Target: Knr4/Smi1-like domain-containing protein from Oceanospirillales

Target sequence: MGFDEGALKSIEVKLKIEIPPVYRRFLLDFPGSLVTGKETGVFYSVDQIVRSTEASRSYQEPDWPQPFPLNLLAVGWNGGGSIYCVREGEPGNMVYLFSHERGDVDPSETLTLETFIALWGSE

Starting minibinder sequence: PFFFSYFDDRVYRDIIRAAAEALEEVANYSPEEREEAIRAFRRILQEARKEGRIIAEGDDDDEEAFEELKREIIREIREVLARARRAARAA

Every structure and binding effect described here is predicted by computation, not measured.

## Variant 1

What does S5Y/Y6R/I16L, written here as S5->Y/Y6->R/I16->L, do to the starting binder?

Prediction: A large loss, with no reliable binding pose. Binder S5 and Y6 only graze the target's G80 and G79, while I16, in the first helix, packs against target L111 and W120. Any of the substitutions could be responsible. The starting design remains the parent, the best design so far.

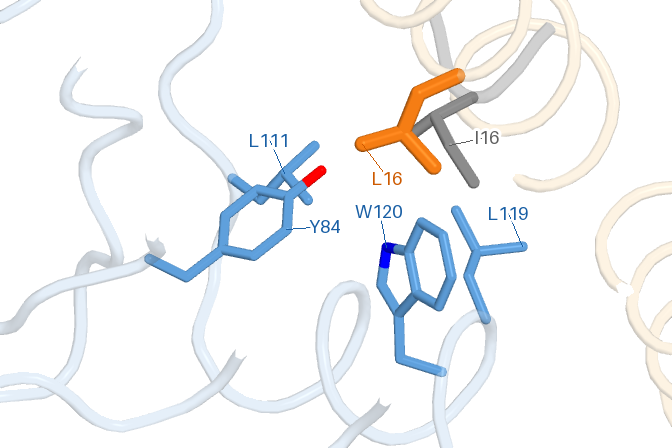
I16->L near target L111, L119 and W120, with the old side chain gray, the new one orange and target residues blue. The close-ups each come from a single predicted structure, whose polar contacts are dashed; the text follows the consensus of the predictions, so the two can differ.

## Variant 2

How does the binder fare with P1->M/F41->L?

Prediction: The pair is predicted to impair binding, and the pose becomes uncertain. Binder P1 has no steady contact to lose, but F41, in the second helix, rests on target L119. A smaller leucine may cover that hydrophobic side chain less well.

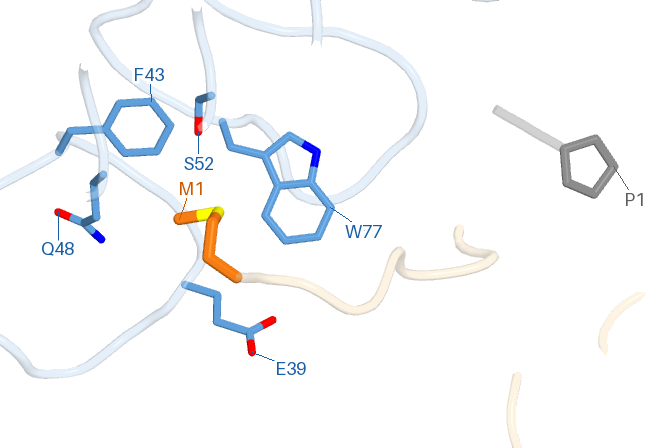
P1->M overlaid on the parent's pose, near target E39, S52 and W77.

## Variant 3

What follows from F2->V/L45->Y?

Prediction: A large loss, leaving no dependable pose. F2, in the binder's opening loop, barely reaches target G81, whereas L45 packs against target L119. Tyrosine's bulk and hydroxyl may suit that spot poorly, although the valine could also contribute.

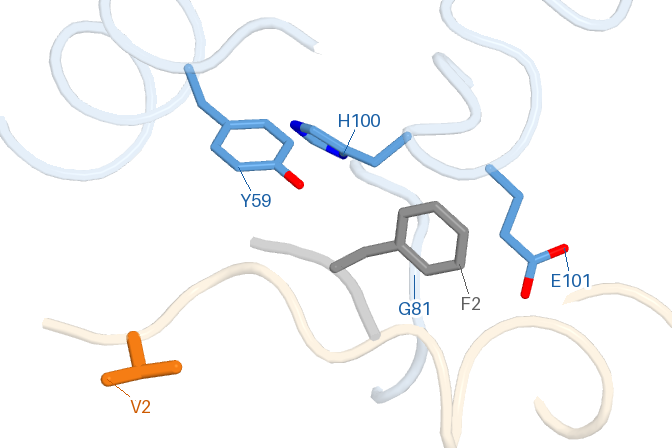
F2->V overlaid on the parent's pose, near target G81, H100 and E101.

## Variant 4

What is the effect of F7->A/R34->I/R42->E?

Prediction: These are predicted to be very harmful, and no clear pose emerges. Binder F7 has no steady contact, but both arginines do. R34 forms a salt bridge with target E114, and R42 hydrogen-bonds to the backbone of target I117, A118 and G121. Isoleucine cannot form the bridge, and glutamate cannot donate hydrogen bonds to backbone carbonyls.

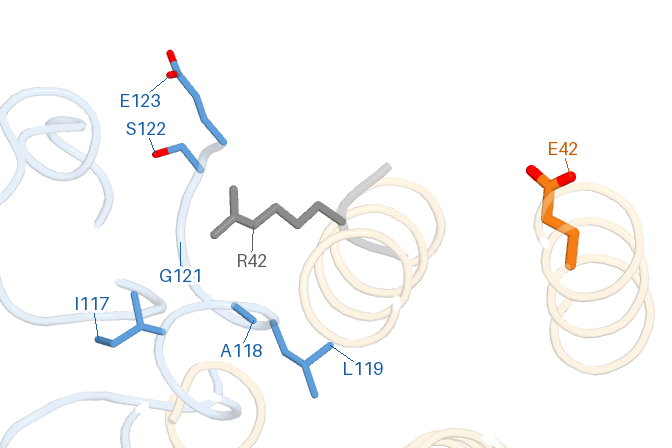
R42->E overlaid on the parent's pose, near target I117, A118 and G121.

## Variant 5

Does L23->F/R42->D help or hurt?

Prediction: It is predicted to impair binding severely, with no trustworthy pose. Binder L23 packs on target L119, where a rigid ring may fit less easily. Aspartate at 42 is short and negative, probably a poor match for the carbonyls at the end of the target's last helix.

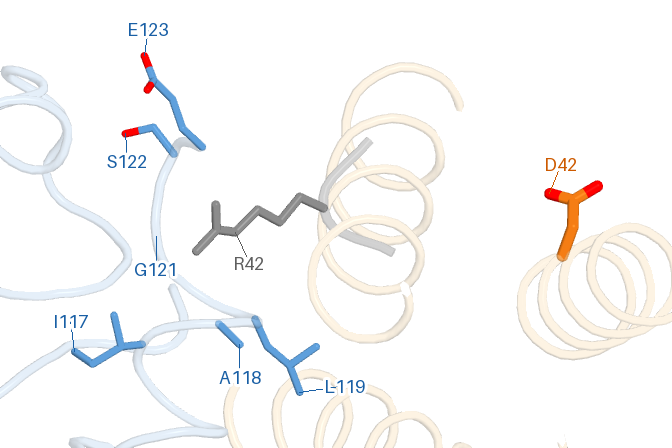
R42->D overlaid on the parent's pose, near target A118, G121 and E123.

## Variant 6

What happens with L23->I/R42->L/Q46->E?

Prediction: The outcome is a large loss, and the binder finds no convincing pose. Isoleucine reshapes the side chain facing target L119, and binder Q46 only brushes target K38. Leucine at 42 avoids a negative charge but still cannot make arginine's hydrogen bonds, which may be the main cost.

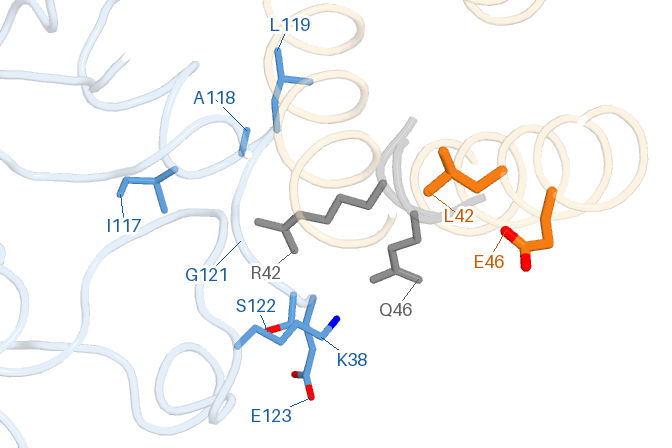
R42->L/Q46->E overlaid on the parent's pose, near target K38, A118 and G121.

## Variant 7

What about F2->I/D9->E?

Prediction: A large loss, without a reliable pose. Binder F2 makes little contact, but D9, in the first helix, hydrogen-bonds to target N78 and S82 and lies against G80 and G81. Glutamate keeps the charge and adds length, perhaps overshooting this snug polar site.

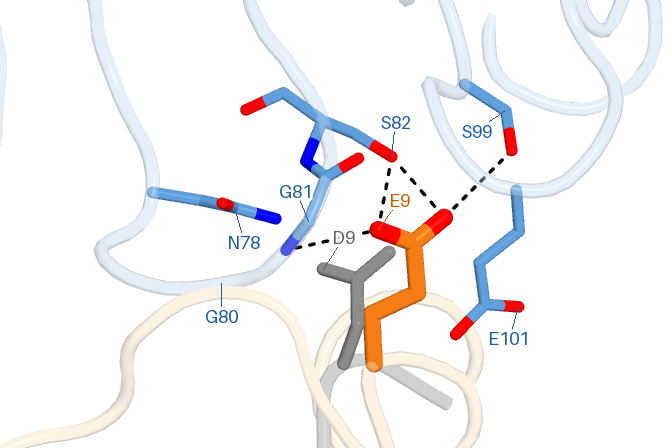
D9->E near target N78, S82 and E101.

## Variant 8

How well is I16->L/R42->K tolerated?

Prediction: The pair is predicted to be very harmful, leaving the pose unresolved. Leucine changes the branching of the side chain against target L111 and W120. Lysine retains the positive charge but lacks arginine's broad, flat hydrogen-bonding group. Chemically similar residues need not be interchangeable.

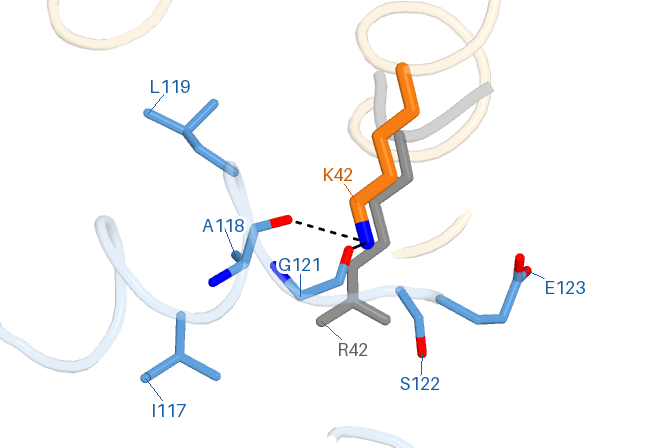
R42->K near target I117, A118 and G121.

## Variant 9

Where does I16->T/I54->R/I77->V lead?

Prediction: A large gain, making this the new parent. Binder T16 keeps the contact with target W120 and gives up L111. Binder Y12 now packs on target G79 and G80, and L45 reaches W120, though R13 loses its salt bridge to target D106.

Binder positions 54 and 77, in the second and third helices, have no steady target contact before or after. The smaller threonine may let the helices settle better, but it cannot be credited alone.

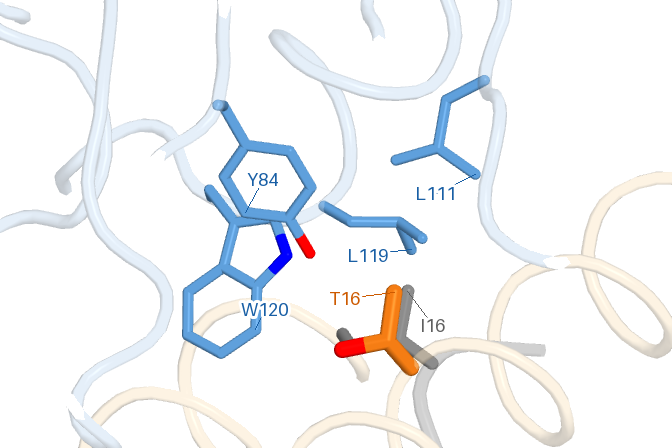
I16->T near target Y84, L111 and W120.

## Variant 10

What does T16->V/F41->Q/R42->K do to this parent?

Prediction: It is predicted to impair binding greatly, and no firm pose remains. Valine removes the hydroxyl from the residue against target W120, glutamine puts a polar group by hydrophobic L119, and lysine replaces the arginine bonded to the backbone of target I117 and A118. Their effects cannot be separated.

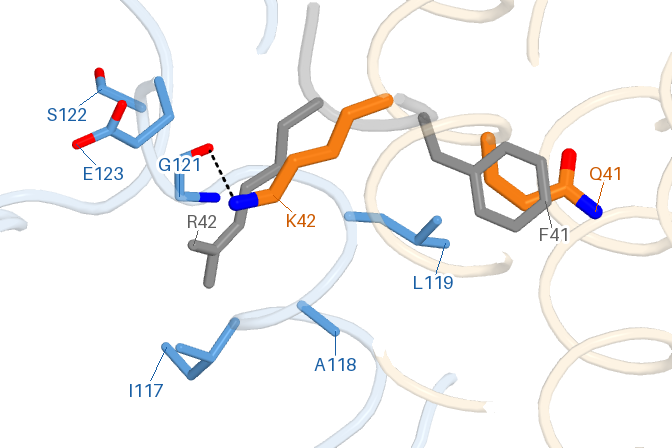
F41->Q/R42->K near target A118, L119 and G121.

## Variant 11

How does P1->M/R49->Q compare?

Prediction: The pair is predicted to be helpful and is carried forward. Binder residue 1 moves from target A55 to S52, and F2 takes up A55. In the second helix, R49 had a salt bridge to target E39 and hydrogen bonds to the backbone of T40 and W77. Q49 instead bonds to the backbone of target N78 and still packs on W120.

Binder R13 also gains a hydrogen bond to target S99. A compact, neutral side chain may suit position 49, though methionine could share the credit. Its presence here also makes F41->L the likelier culprit in variant 2.

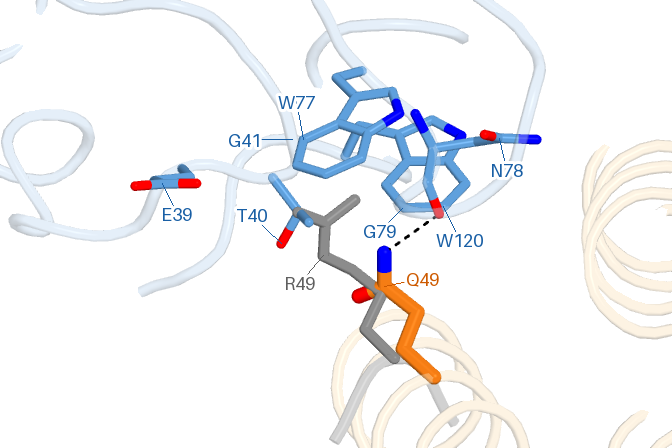
R49->Q near target E39, T40, N78 and W120.

## Variant 12

What comes of R13->H/R34->Q/Q49->H?

Prediction: A large loss. Binder H13 still packs on target L97 and E109, but lacks arginine's hydrogen bond to S99 and salt bridges to E101 and D106. Q34 loses target E114, and H49 trades N78 and W120 for packing on T40 and G79. Removing positive charges from these acidic surroundings plausibly costs the most.

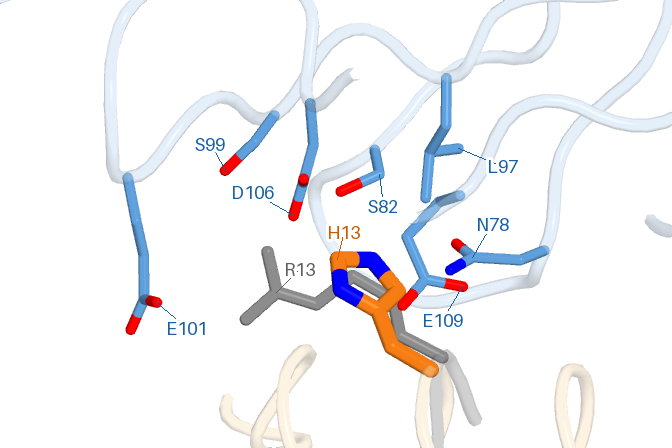
R13->H near target S99, E101 and D106.

## Variant 13

Is D9->T/R17->Y/R42->N a step forward or back?

Prediction: The set is predicted to be very harmful. Binder T9 keeps a hydrogen bond to the backbone of target G81 but loses N78 and S82. Y17 replaces a salt bridge to target E109 with a backbone hydrogen bond and packing on E109 and L111. N42 bonds to the backbone of target A118 and L119 but loses the salt bridge to E123. Binder R10 and R13 also lose their bridges to target E101, and the new contacts apparently fail to compensate.

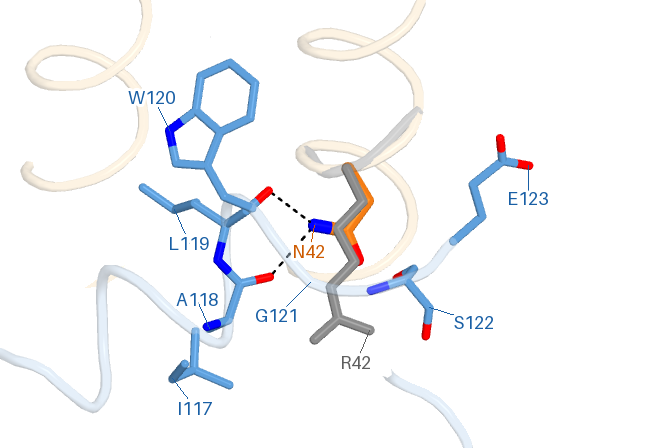
R42->N near target A118, L119 and E123.

## Variant 14

What changes with Y12->F/L23->F?

Prediction: Binding is predicted to suffer greatly. Binder Y12 lies along target N78, G79 and G80, while F12 touches only G80. F23 leaves target L119 for T115 and A118. Binder D9 also loses its bond to N78, and R10 and R13 their salt bridges to E101, suggesting that the first helix has shifted.

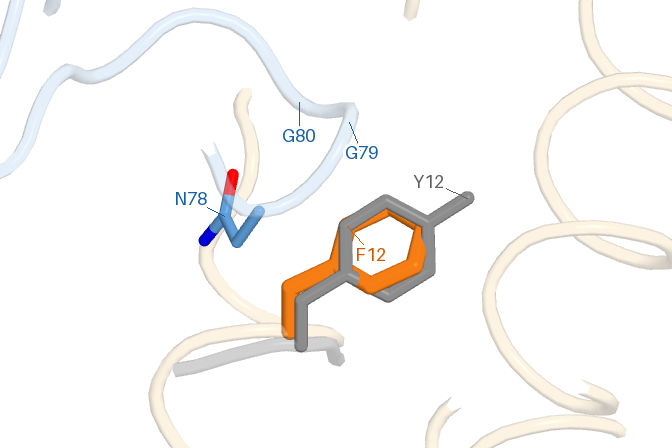
Y12->F near target N78, G79 and G80.

## Variant 15

What results from Y6->R/D8->L/K50->E?

Prediction: A gain, and the variant becomes the parent. Binder Y6 packed on target H100 and E101, whereas R6 only grazes E101. L8 packs against target G80, which D8 hardly reached. Binder position 50 has no steady contact either way, but neighbouring Q49 gains a hydrogen bond to target T40, while L45 loses W120. Leucine may cover the exposed glycine backbone better than aspartate, although its effect is not isolated.

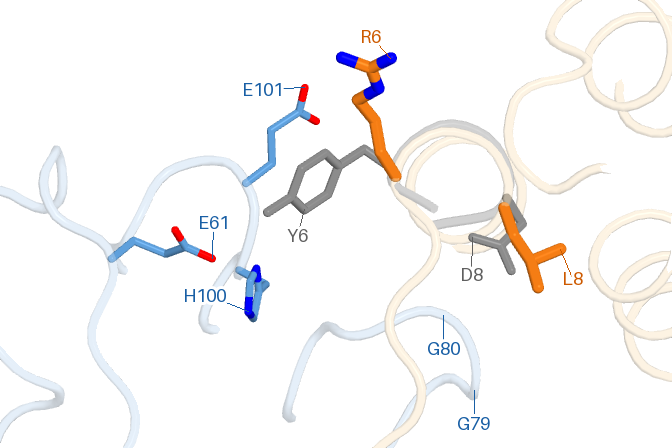
Y6->R/D8->L near target G80, H100 and E101.

## Variant 16

How does the parent respond to F4->I/D9->N/R13->A?

Prediction: With a loss. Binder I4 gives up the ring's packing on target G81 and H100. N9 preserves the hydrogen bonds to target N78 and S82, except the one to the S82 backbone. A13 touches only target E109, losing L97, S99 and the E101 salt bridge. The shortened side chains at 4 and 13 are the likelier causes.

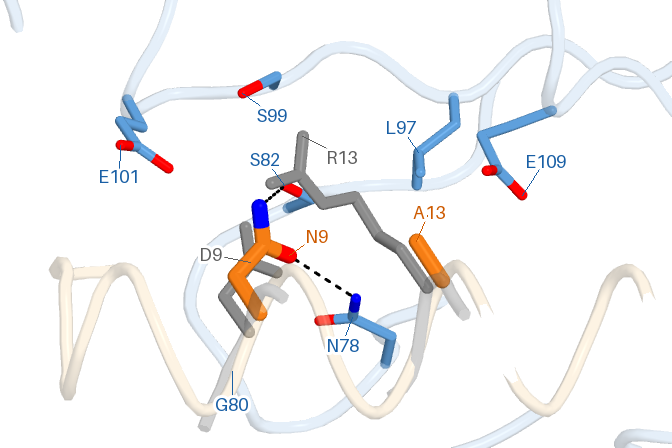
D9->N/R13->A near target N78, S82, S99 and E101.

## Variant 17

What is expected of F7->M/E36->P/V80->A?

Prediction: These are predicted to be harmful. None of these binder positions touches the target steadily, before or after, so direct contacts do not explain the result. Elsewhere, binder R13 loses target S99, R34 loses E114 and F41 loses L119. Proline may disturb the second helix and displace its contact residues.

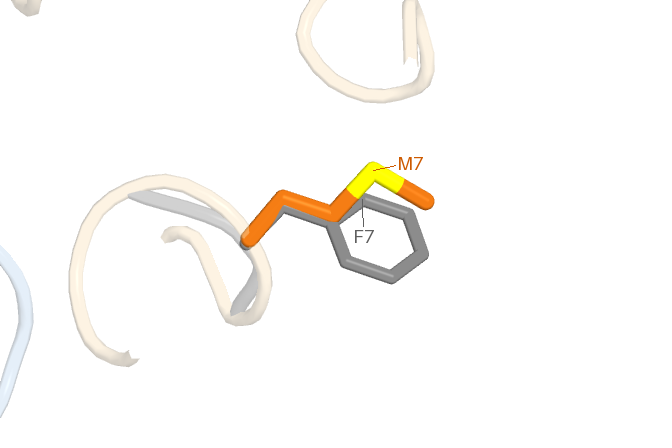
F7->M, with no target residue close enough to be drawn.

## Variant 18

What does R42->K/L45->Y bring?

Prediction: A loss. Binder K42 packs on target A118 and E123 but lacks arginine's backbone hydrogen bonds. Y45 keeps target L119 and adds W120, while binder T16 and Q49 both lose W120, and Q49 loses its bond to N78. The ring may be crowding out its neighbours.

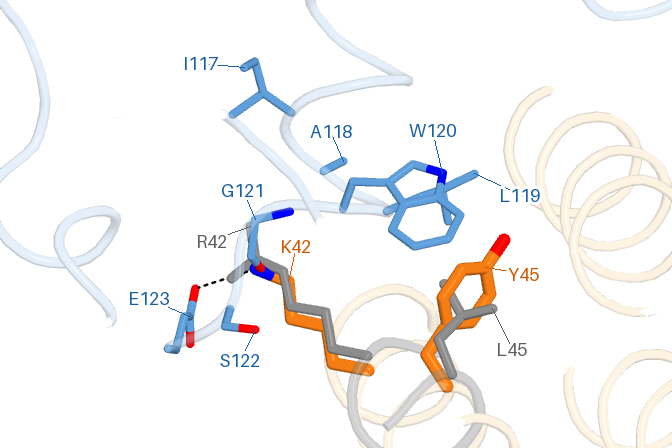
R42->K/L45->Y near target A118, L119, W120 and E123.

## Variant 19

What difference does F2->P/Y12->I/I74->N make?

Prediction: The set is predicted to be harmless, with no clear gain, so the parent stays. Binder P2 loses packing on target A55 and I83. I12 keeps target N78 and G79 and exchanges G80 for W120, which binder T16 loses. Binder position 74 has no steady contact either way. Gains and losses may balance, and tyrosine appears replaceable at 12.

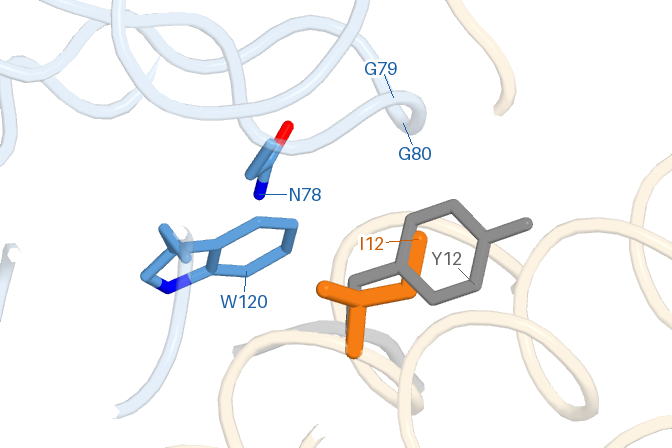
Y12->I near target N78, G79, G80 and W120.

## What the target wants

The best design is variant 15, a large predicted gain over the start, with a confidently modelled interface. It carries P1->M/Y6->R/D8->L/I16->T/R49->Q/K50->E/I54->R/I77->V.

Final sequence: MFFFSRFLDRVYRDITRAAAEALEEVANYSPEEREEAIRAFRRILQEAQEEGRRIAEGDDDDEEAFEELKREIIREVREVLARARRAARAA

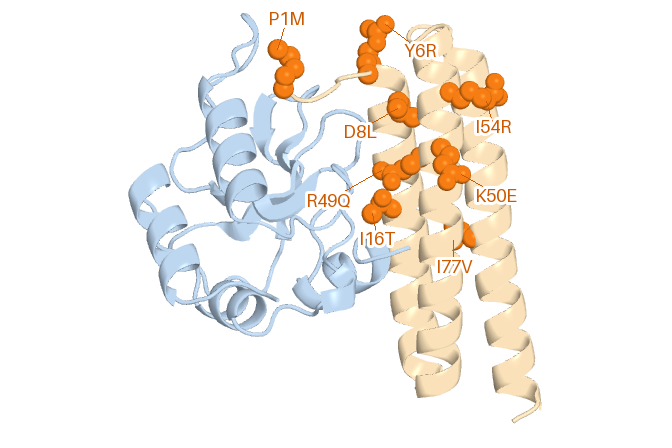
The final complex, with the target pale blue, the binder pale orange and side chains that differ from the start as orange spheres.

Because substitutions always came in groups, preferences at single positions are inferences. The predictions favor hydrophobic binder residues around target A118 and L119, supplied by A19, L23, I38, F41 and L45, with small T16 and neutral Q49 against target W120. They favor arginine at binder 42 for backbone hydrogen bonds to target I117 and A118, since every variant replacing it fares worse.

Along the target's loop from N78 to S82, they favor a short hydrogen-bonding side chain at binder 9 and close packing from F4, L8 and Y12. Arginines at binder 10, 13, 17 and 34 complement target E101, E109 and E114.

The predictions argue against removing the arginines at binder 13, 34 and 42, adding aromatic bulk at 23 or 45, replacing F41, lengthening D9, or placing proline in the second helix.